# Side-chain changes in a nanobody modelled against a BrnT family toxin

The target is a BrnT family toxin from Alphaproteobacteria.

Target sequence: MKIKGIYWDDGNISHCQKHGVSIAEIEYVLHRVEFRIPDPFPNEPRYRTAGETAEGRYVFIVYMEYTKDDEMYLRPISTRYMHRKEIKKYEQFKKTMDKSTN

Starting nanobody, numbered sequentially along the chain: QVQLQESGGGLVQAGGSLRLSCAASGNSISDYGMGWYRQAPGKEREFVASIYDEDFTDYADSVKGRFTISRDNAKNTVYLQMNSLKPEDTAVYYCAVDDIFFPGRPSAVEYWGQGTQVTVSS

Modelled complex:
């Protein structure tokens, strides 16, 4: 999937940083998305993903795909750092995804 | 480790309202996605509502417009406001810590509460 960028507006810019994750961290992870899981409520194109920042911190992101002028953007909705138990699940899930392509 | 205790269940007539509370202890719920599930007699436990943060909530189709999930992180508490109750809403209601990747799936729930009975009479 090819994206133009990360979309920020008044509705999401402060909300996504509410739990301490910076814009720079969110953008770093969203430009390197390795997987996306559709939200179980499919009335909107919402996805869940996670990744490591450049500093090795683990971030969880809920985002939407947003089309403007035929360009695809990712619009973050909610973000936070993952706690240790969630990180273990994430690492296990990544290993399963690698094997599921077989 | 998170411990969850529900309260606020009871008997109510159809069309009435109840507010369920879920008090958490052990860890702050601000770090978790939280949900409500229910189990009617003879049925499997099913998703009712989830809250990831105050502006990011999801609902089962059968309760949309009637139920509202909310959280108060300062009180470490999750709420379910249930309006326009129907006999079909009769169930044991469970508070839960949802899985961050697969919310709304009972098999993926990290922690369950003890449950509170809601009975809606005609």
């Amino acid at each position: 999937m090819k994206i133009k960028g990360i979309y920020w507006d008044d509705g999401n810019i402060s909300h996504c940083q509410k739990h301490g994750v910076s814009i720079a961290e969110i953008e770093y992870v969203l430009h390197r998305v390795e997987f996306r899981i559709p939200d179980p409520f499919p009335n909107e194109p919402r996805y869940r993903t996670a990744g490591e920042t450049a500093e090795g911190r683990y971030v969880f992101i809920v985002y939407m795909e947003y089309t403007k002028d035929d360009e695809m953007y990712l619009r973050p909705i909610s973000t936070r750092y993952m706690h240790r138990k969630e990180i273990k699940k994430y690492e296990q899930f990544k290993k399963t995804m690698d094997k599921s392509t077989n | 480790q998170v411990q969850l205790q529900e309260s606020g269940g009871g008997l109510v007539q159809a069309g009435g309202s109840l507010r369920l509370s879920c008090a958490a202890s052990g860890n702050s719920i601000s770090d978790y996605g939280m949900g409500w599930y229910r189990q009617a007699p003879g049925k499997e436990r099913e998703f009712v509502a989830s809250i990831y943060d105050e502006d990011f909530t999801d609902y089962a189709d059968s309760v949309k417009g009637r139920f509202t999930i909310s959280r108060d992180n300062a009180k470490n508490t999750v709420y379910l406001q249930m309006n326009s109750l129907k006999p079909e809403d009769t169930a044991v209601y469970y508070c839960a810590v949802d899985d961050i990747f697969f919310p709304g799936r009972p098999s993926a729930v990290e922690y369950w509460g003890q449950g509170t009975q809601v009975t809606v009479s005609s």

All structures and outcomes here are computed rather than measured, so every effect on binding is a prediction.

1. The change D58F, in CDR2, is predicted to impair binding. In the starting nanobody, Asp58 rests against the target's Phe41 and forms a salt bridge with its Arg46, despite lying near its like-charged Asp39. The phenylalanine design has no reliably modelled pose, so loss of the charge pair is only a possible cause. The starting sequence remains the running best.

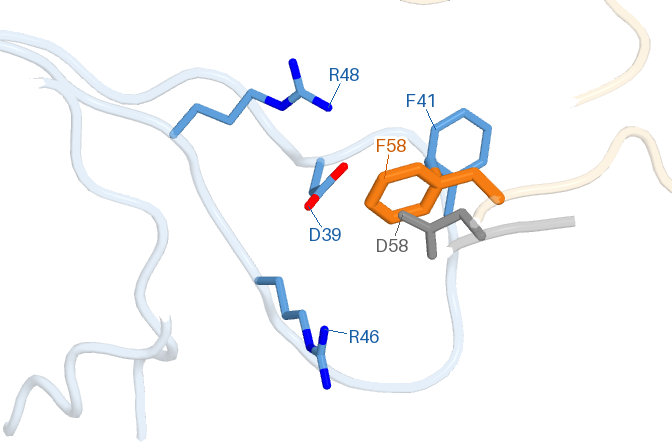
D58F is shown with the old side chain in gray, the new one in orange, and target residues Asp39, Phe41, Arg46 and Arg48 in blue. Only one of the repeated predictions is pictured each time, with dashes for its possible hydrogen bonds; the text goes by what most predictions agree on, which may be fewer bonds.

2. With Y32R, in CDR1, the modelled interface improves, and this design becomes the running best. Arginine lies against the target's His83, as tyrosine did. Elsewhere, the binder's Glu110 comes close to the target's Glu86, a normally unfavorable pairing of like charges. Added positive charge may suit this neighborhood, but the contacts do not explain the gain.

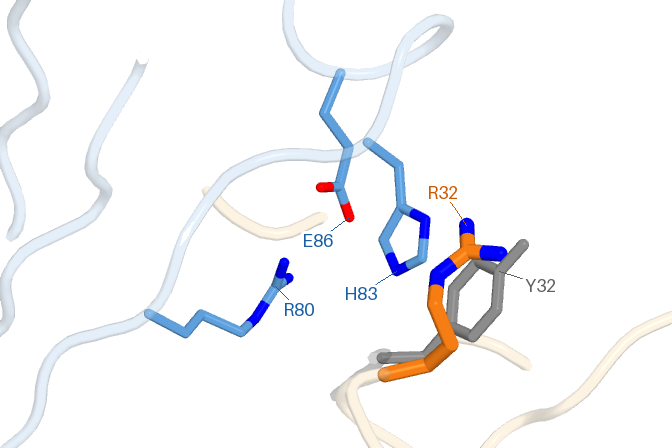
Y32R is shown with target residues Arg80, His83 and Glu86.

3. E110Q, in CDR3, leaves predicted binding about the same and is not kept. The binder's glutamate sits near the target's Glu86 and forms a salt bridge with its Lys89. Glutamine gives up that bridge, but hydrogen-bonds to the target's Glu86 and makes a backbone hydrogen bond with its Lys85. The gains and the loss may cancel.

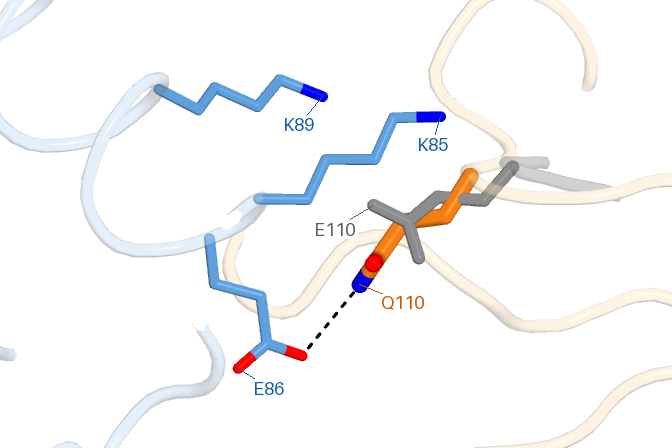
E110Q appears beside target residues Lys85, Glu86 and Lys89.

4. The design carrying F101I, in CDR3, underperforms in silico by a wide margin and is discarded. The binder's Phe101 occupies a hydrophobic pocket formed by the target's Phe35, Ile37, Ala50, Phe60 and Tyr90. No dependable pose emerges with isoleucine, whose shorter, branched side chain probably cannot fill the space of the ring.

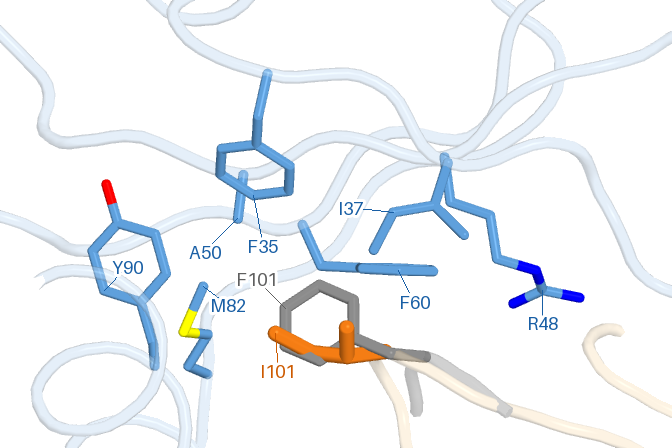
F101I is drawn among target residues including Phe35, Ile37, Ala50, Phe60 and Tyr90.

5. Y52L, in CDR2, is predicted to improve binding and joins Y32R in the running best. Tyrosine touches the target's Phe60 and Ser78, whereas leucine keeps Ser78 and meets Val62 instead of Phe60. The binder's Asp31 also gains contact with the target's His19. A smaller aliphatic side chain may let the neighboring loops settle more comfortably.

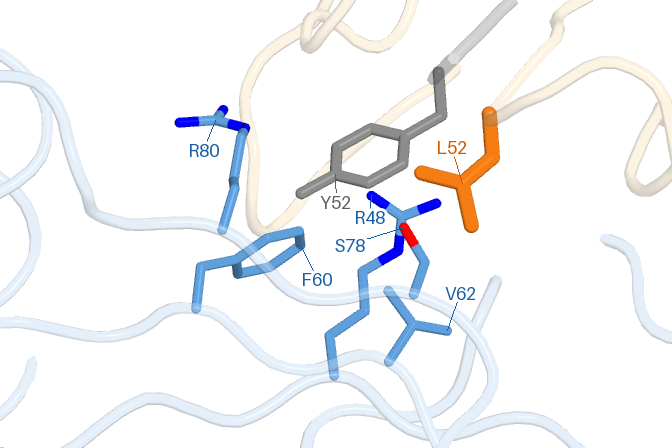
Y52L is shown with target residues including Phe60, Val62, Ser78 and Arg80.

6. When E110Q is made in the new running best, predicted binding is again essentially unchanged, and glutamate stays. Glutamine replaces the like-charge approach to the target's Glu86 with a hydrogen bond, and the binder's Phe101 gains contact with the target's Thr49. The repulsion apparently costs little.

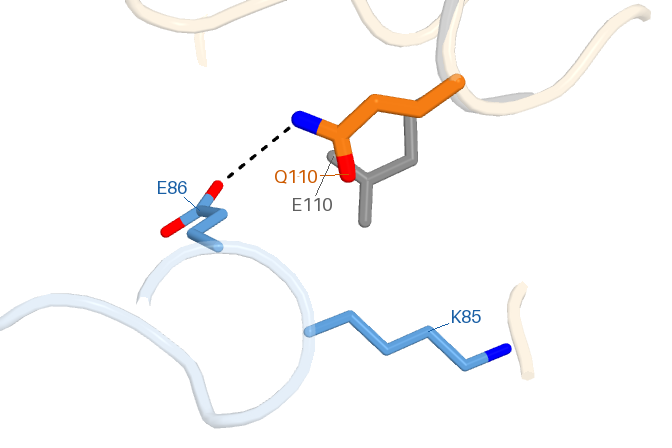
E110Q appears with target residues Lys85 and Glu86.

7. With the reversion R32Y, the modelled interface deteriorates, so arginine is retained. In the running best, the binder's Arg32 both touches and hydrogen-bonds to the target's His83, while tyrosine finds no lasting partner. The adjacent Asp31 also loses its hydrogen bonds to the target's Arg80 and His83, suggesting that arginine helps hold this stretch of CDR1 in place.

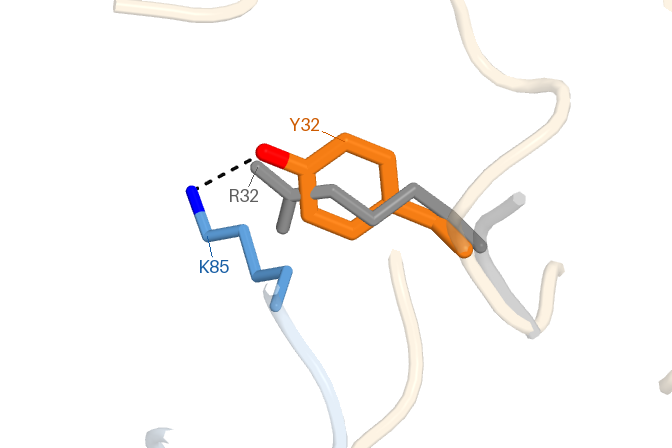
R32Y is shown near target residue Lys85, with the old binder superimposed on the new pose.

8. F102M, in CDR3, gives weaker predicted binding and is set aside. The binder's Phe102 leans on the target's Ile37, but methionine makes no persistent contact. CDR2 contacts also shift, with the binder's Leu52 exchanging the target's Val62 for Phe60. A rigid ring may cover Ile37 better than a flexible chain does.

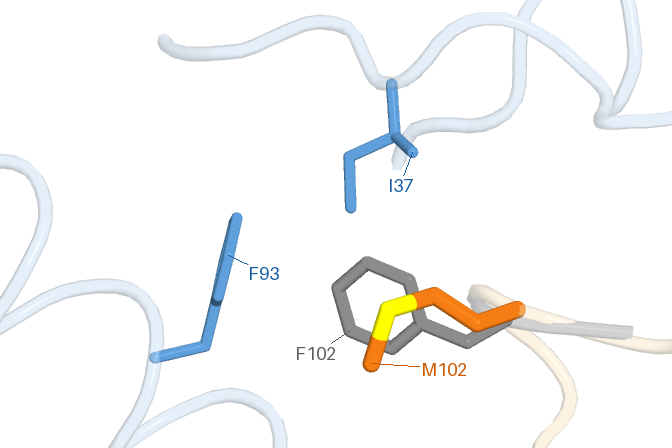
F102M is drawn with target residues Ile37 and Phe93.

9. The D58Q design underperforms in silico, leaving the running best unchanged. Glutamine stays against the target's Phe41 and hydrogen-bonds to its Asp39, but the salt bridge to its Arg46 disappears. That bridge seems to be worth more than relief from the nearby negative charge.

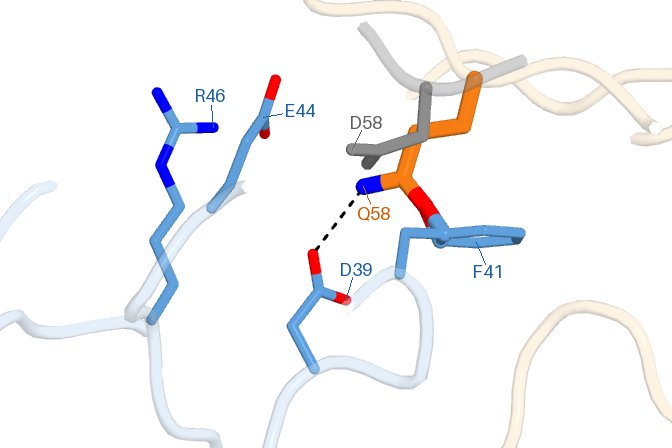
D58Q appears among target residues Asp39, Phe41, Glu44 and Arg46.

10. I100K, in CDR3, is predicted to impair binding severely and is dropped. The binder's Ile100 lies against the target's Phe60 and Glu86 and makes a backbone hydrogen bond with its Arg48. Lysine could in principle pair with that glutamate, yet this design cannot be placed with confidence. A positive charge is probably poorly tolerated between an aromatic ring and an arginine.

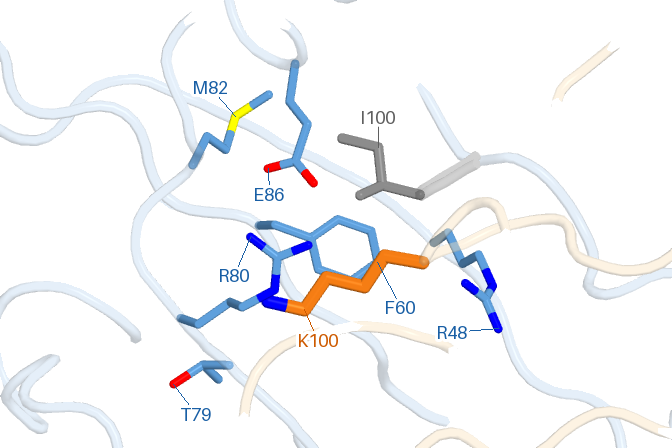
I100K is superimposed on the earlier design's pose, with target residues including Arg48, Phe60, Met82 and Glu86.

11. With D58N, predicted binding is weaker, and aspartate is kept. Asparagine has nearly the same shape and preserves contact with the target's Phe41, but cannot form the salt bridge to its Arg46. The binder's Asp31 also loses contacts. So close a substitution points to charge as the property that matters at position 58.

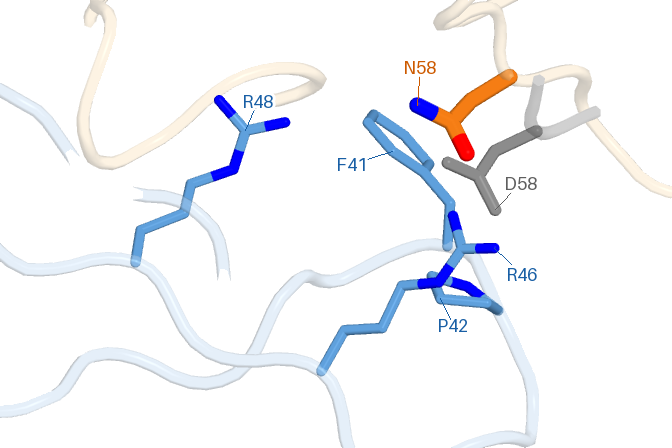
D58N is shown with target residues Phe41, Pro42, Arg46 and Arg48.

12. The design with F56W, in CDR2, performs about as well in silico as the running best and is not adopted. Tryptophan keeps phenylalanine's contact with the target's Ile77 and also reaches its Arg46. The site appears to accommodate a larger ring without rewarding it.

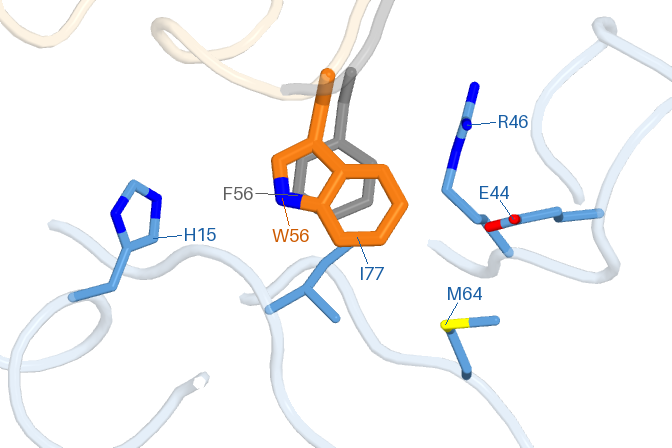
F56W is drawn with target residues including His15, Arg46 and Ile77.

13. F101L is predicted to impair binding, so phenylalanine stays. Leucine still touches the target's Phe35, Ile37 and Phe60, but no longer reaches its Ala50 or Tyr90. New contacts elsewhere in CDR3, with the target's Met82 and Lys89, do not compensate. As with isoleucine, incomplete filling of the pocket is the likely explanation.

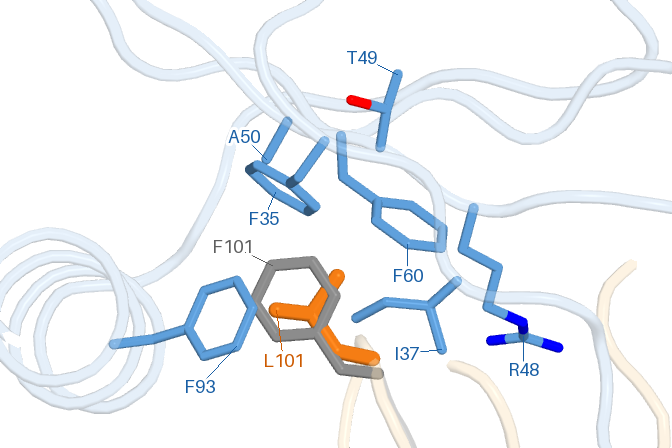
F101L appears among target residues including Phe35, Ile37, Ala50 and Phe60.

14. The design with D55W, in CDR2, outperforms the running best in silico and replaces it, carrying Y32R/Y52L/D55W forward. The binder's Asp55 has no consistent partner in the preceding model, whereas tryptophan lies against the target's His15. The broad indole ring plausibly adds useful packing on this helical residue.

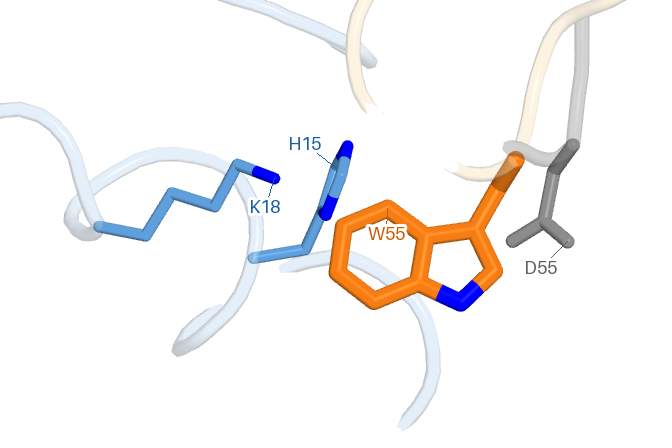
D55W is shown with target residues His15 and Lys18.

15. With P103S, in CDR3, the modelled interface deteriorates sharply, and the change is rejected. Proline fits against the target's Pro40, Phe41 and Arg48, which serine only grazes. The binder's Arg32 also loses a salt bridge to the target's Glu86, and the binder's Asp53 a hydrogen bond to the target's His19. Proline probably supplies both nonpolar surface and a restraint on loop shape.

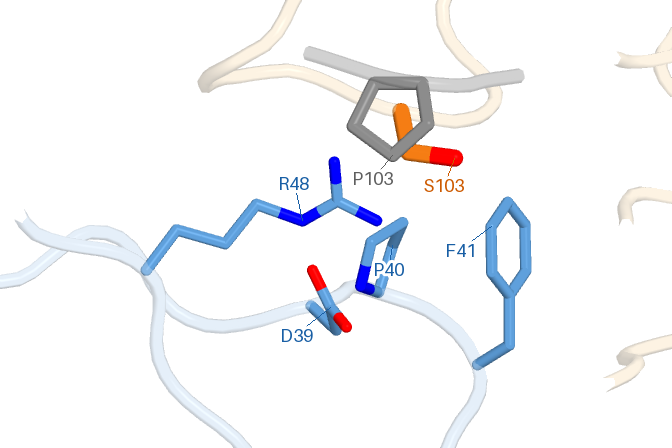
P103S is drawn with target residues Asp39, Pro40, Phe41 and Arg48.

16. D58S weakens predicted binding and is not carried forward. Serine still touches the target's Phe41 and avoids the like charge of its Glu44, but forfeits the bridge to its Arg46. Hydrogen bonds from the binder's Asp53 to the target's His15 and His19 also vanish. Every replacement tried at position 58 removes the negative charge, which is their likeliest shared weakness.

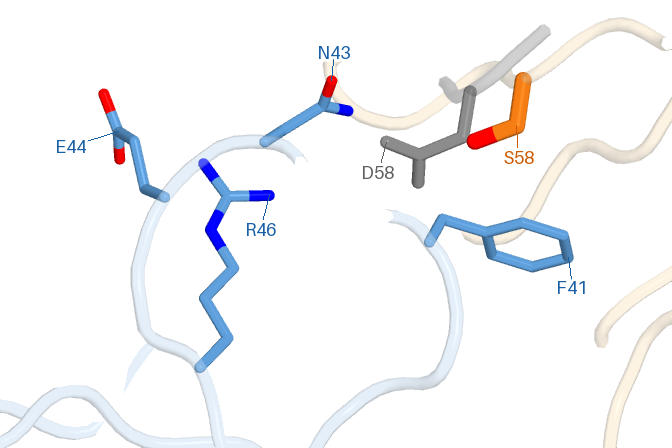
D58S appears beside target residues Phe41, Asn43, Glu44 and Arg46.

17. F101L, now made alongside the binder's Trp55, again underperforms in silico, and the running best stands. Leucine once more keeps the target's Phe35, Ile37 and Phe60 while losing its Ala50 and Tyr90. The repeated pattern supports the inference that this pocket needs the reach of the ring.

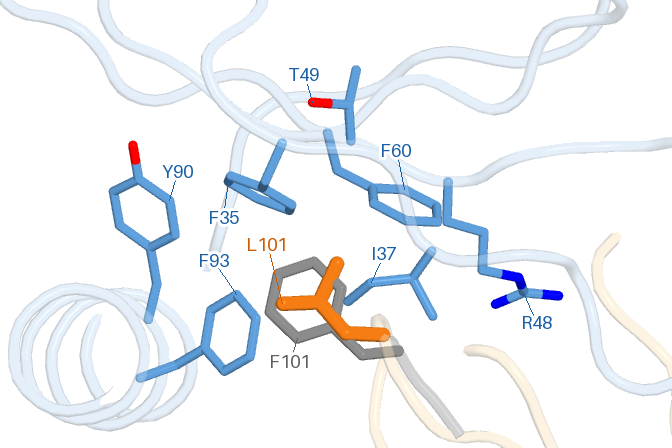
F101L is shown with target residues including Phe35, Ile37, Phe60 and Tyr90.

18. D99N, in CDR3, is predicted to impair binding and is not retained. The binder's Asp99 lies against the target's Lys89 and forms a salt bridge with it, while asparagine scarcely makes contact. The binder's Asp31 and Leu52 also lose some packing. Since aspartate and asparagine are similar in size, the missing charge is the probable cause.

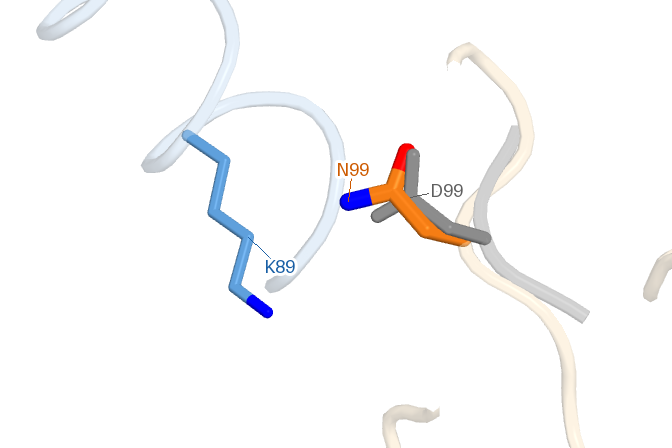
D99N is drawn with target residue Lys89.

The best design overall is design 14, Y32R/Y52L/D55W. It far outperforms the starting nanobody in silico, although its interface is modelled with only moderate confidence.

Final sequence: QVQLQESGGGLVQAGGSLRLSCAASGNSISDRGMGWYRQAPGKEREFVASILDEWFTDYADSVKGRFTISRDNAKNTVYLQMNSLKPEDTAVYYCAVDDIFFPGRPSAVEYWGQGTQVTVSS

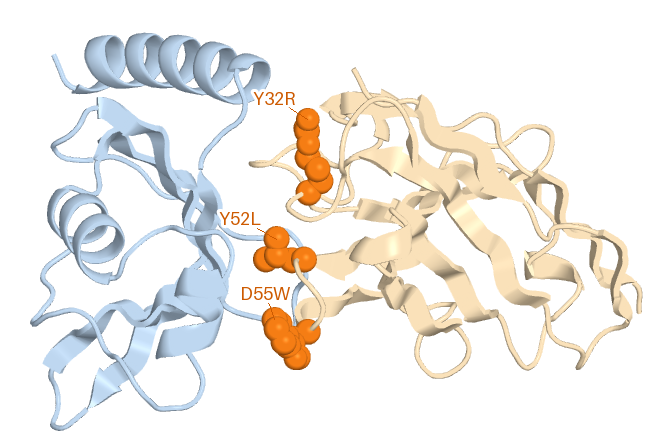
The whole final complex is shown with the target in pale blue, the binder in pale orange and the side chains of Y32R/Y52L/D55W as orange spheres.

Against this target, the predictions favor a nonpolar CDR3 core. The binder's Ile100 meets the target's Phe60, while the ring of the binder's Phe101 spans the target pocket from Phe35 and Ile37 to Ala50 and Tyr90. Next along the loop, Phe102 covers the target's Ile37, and Pro103 fits against the target's Pro40, Phe41 and Arg48. Around this core, the models prefer aspartates at binder positions 58 and 99, paired with the target's Arg46 and Lys89 respectively.

The predicted gains come from the other loops: arginine at binder position 32 beside the target's His83 and Glu86, leucine at 52 against its Val62 and Ser78, and tryptophan at 55 on its His15. Tryptophan at binder position 56 and glutamine at 110 are tolerated without evident benefit. The predictions argue against replacing the rings at 101 to 103 with smaller or more flexible side chains, placing lysine at 100, or neutralizing Asp58 or Asp99 of the binder, even where doing so removes a nearby repulsion.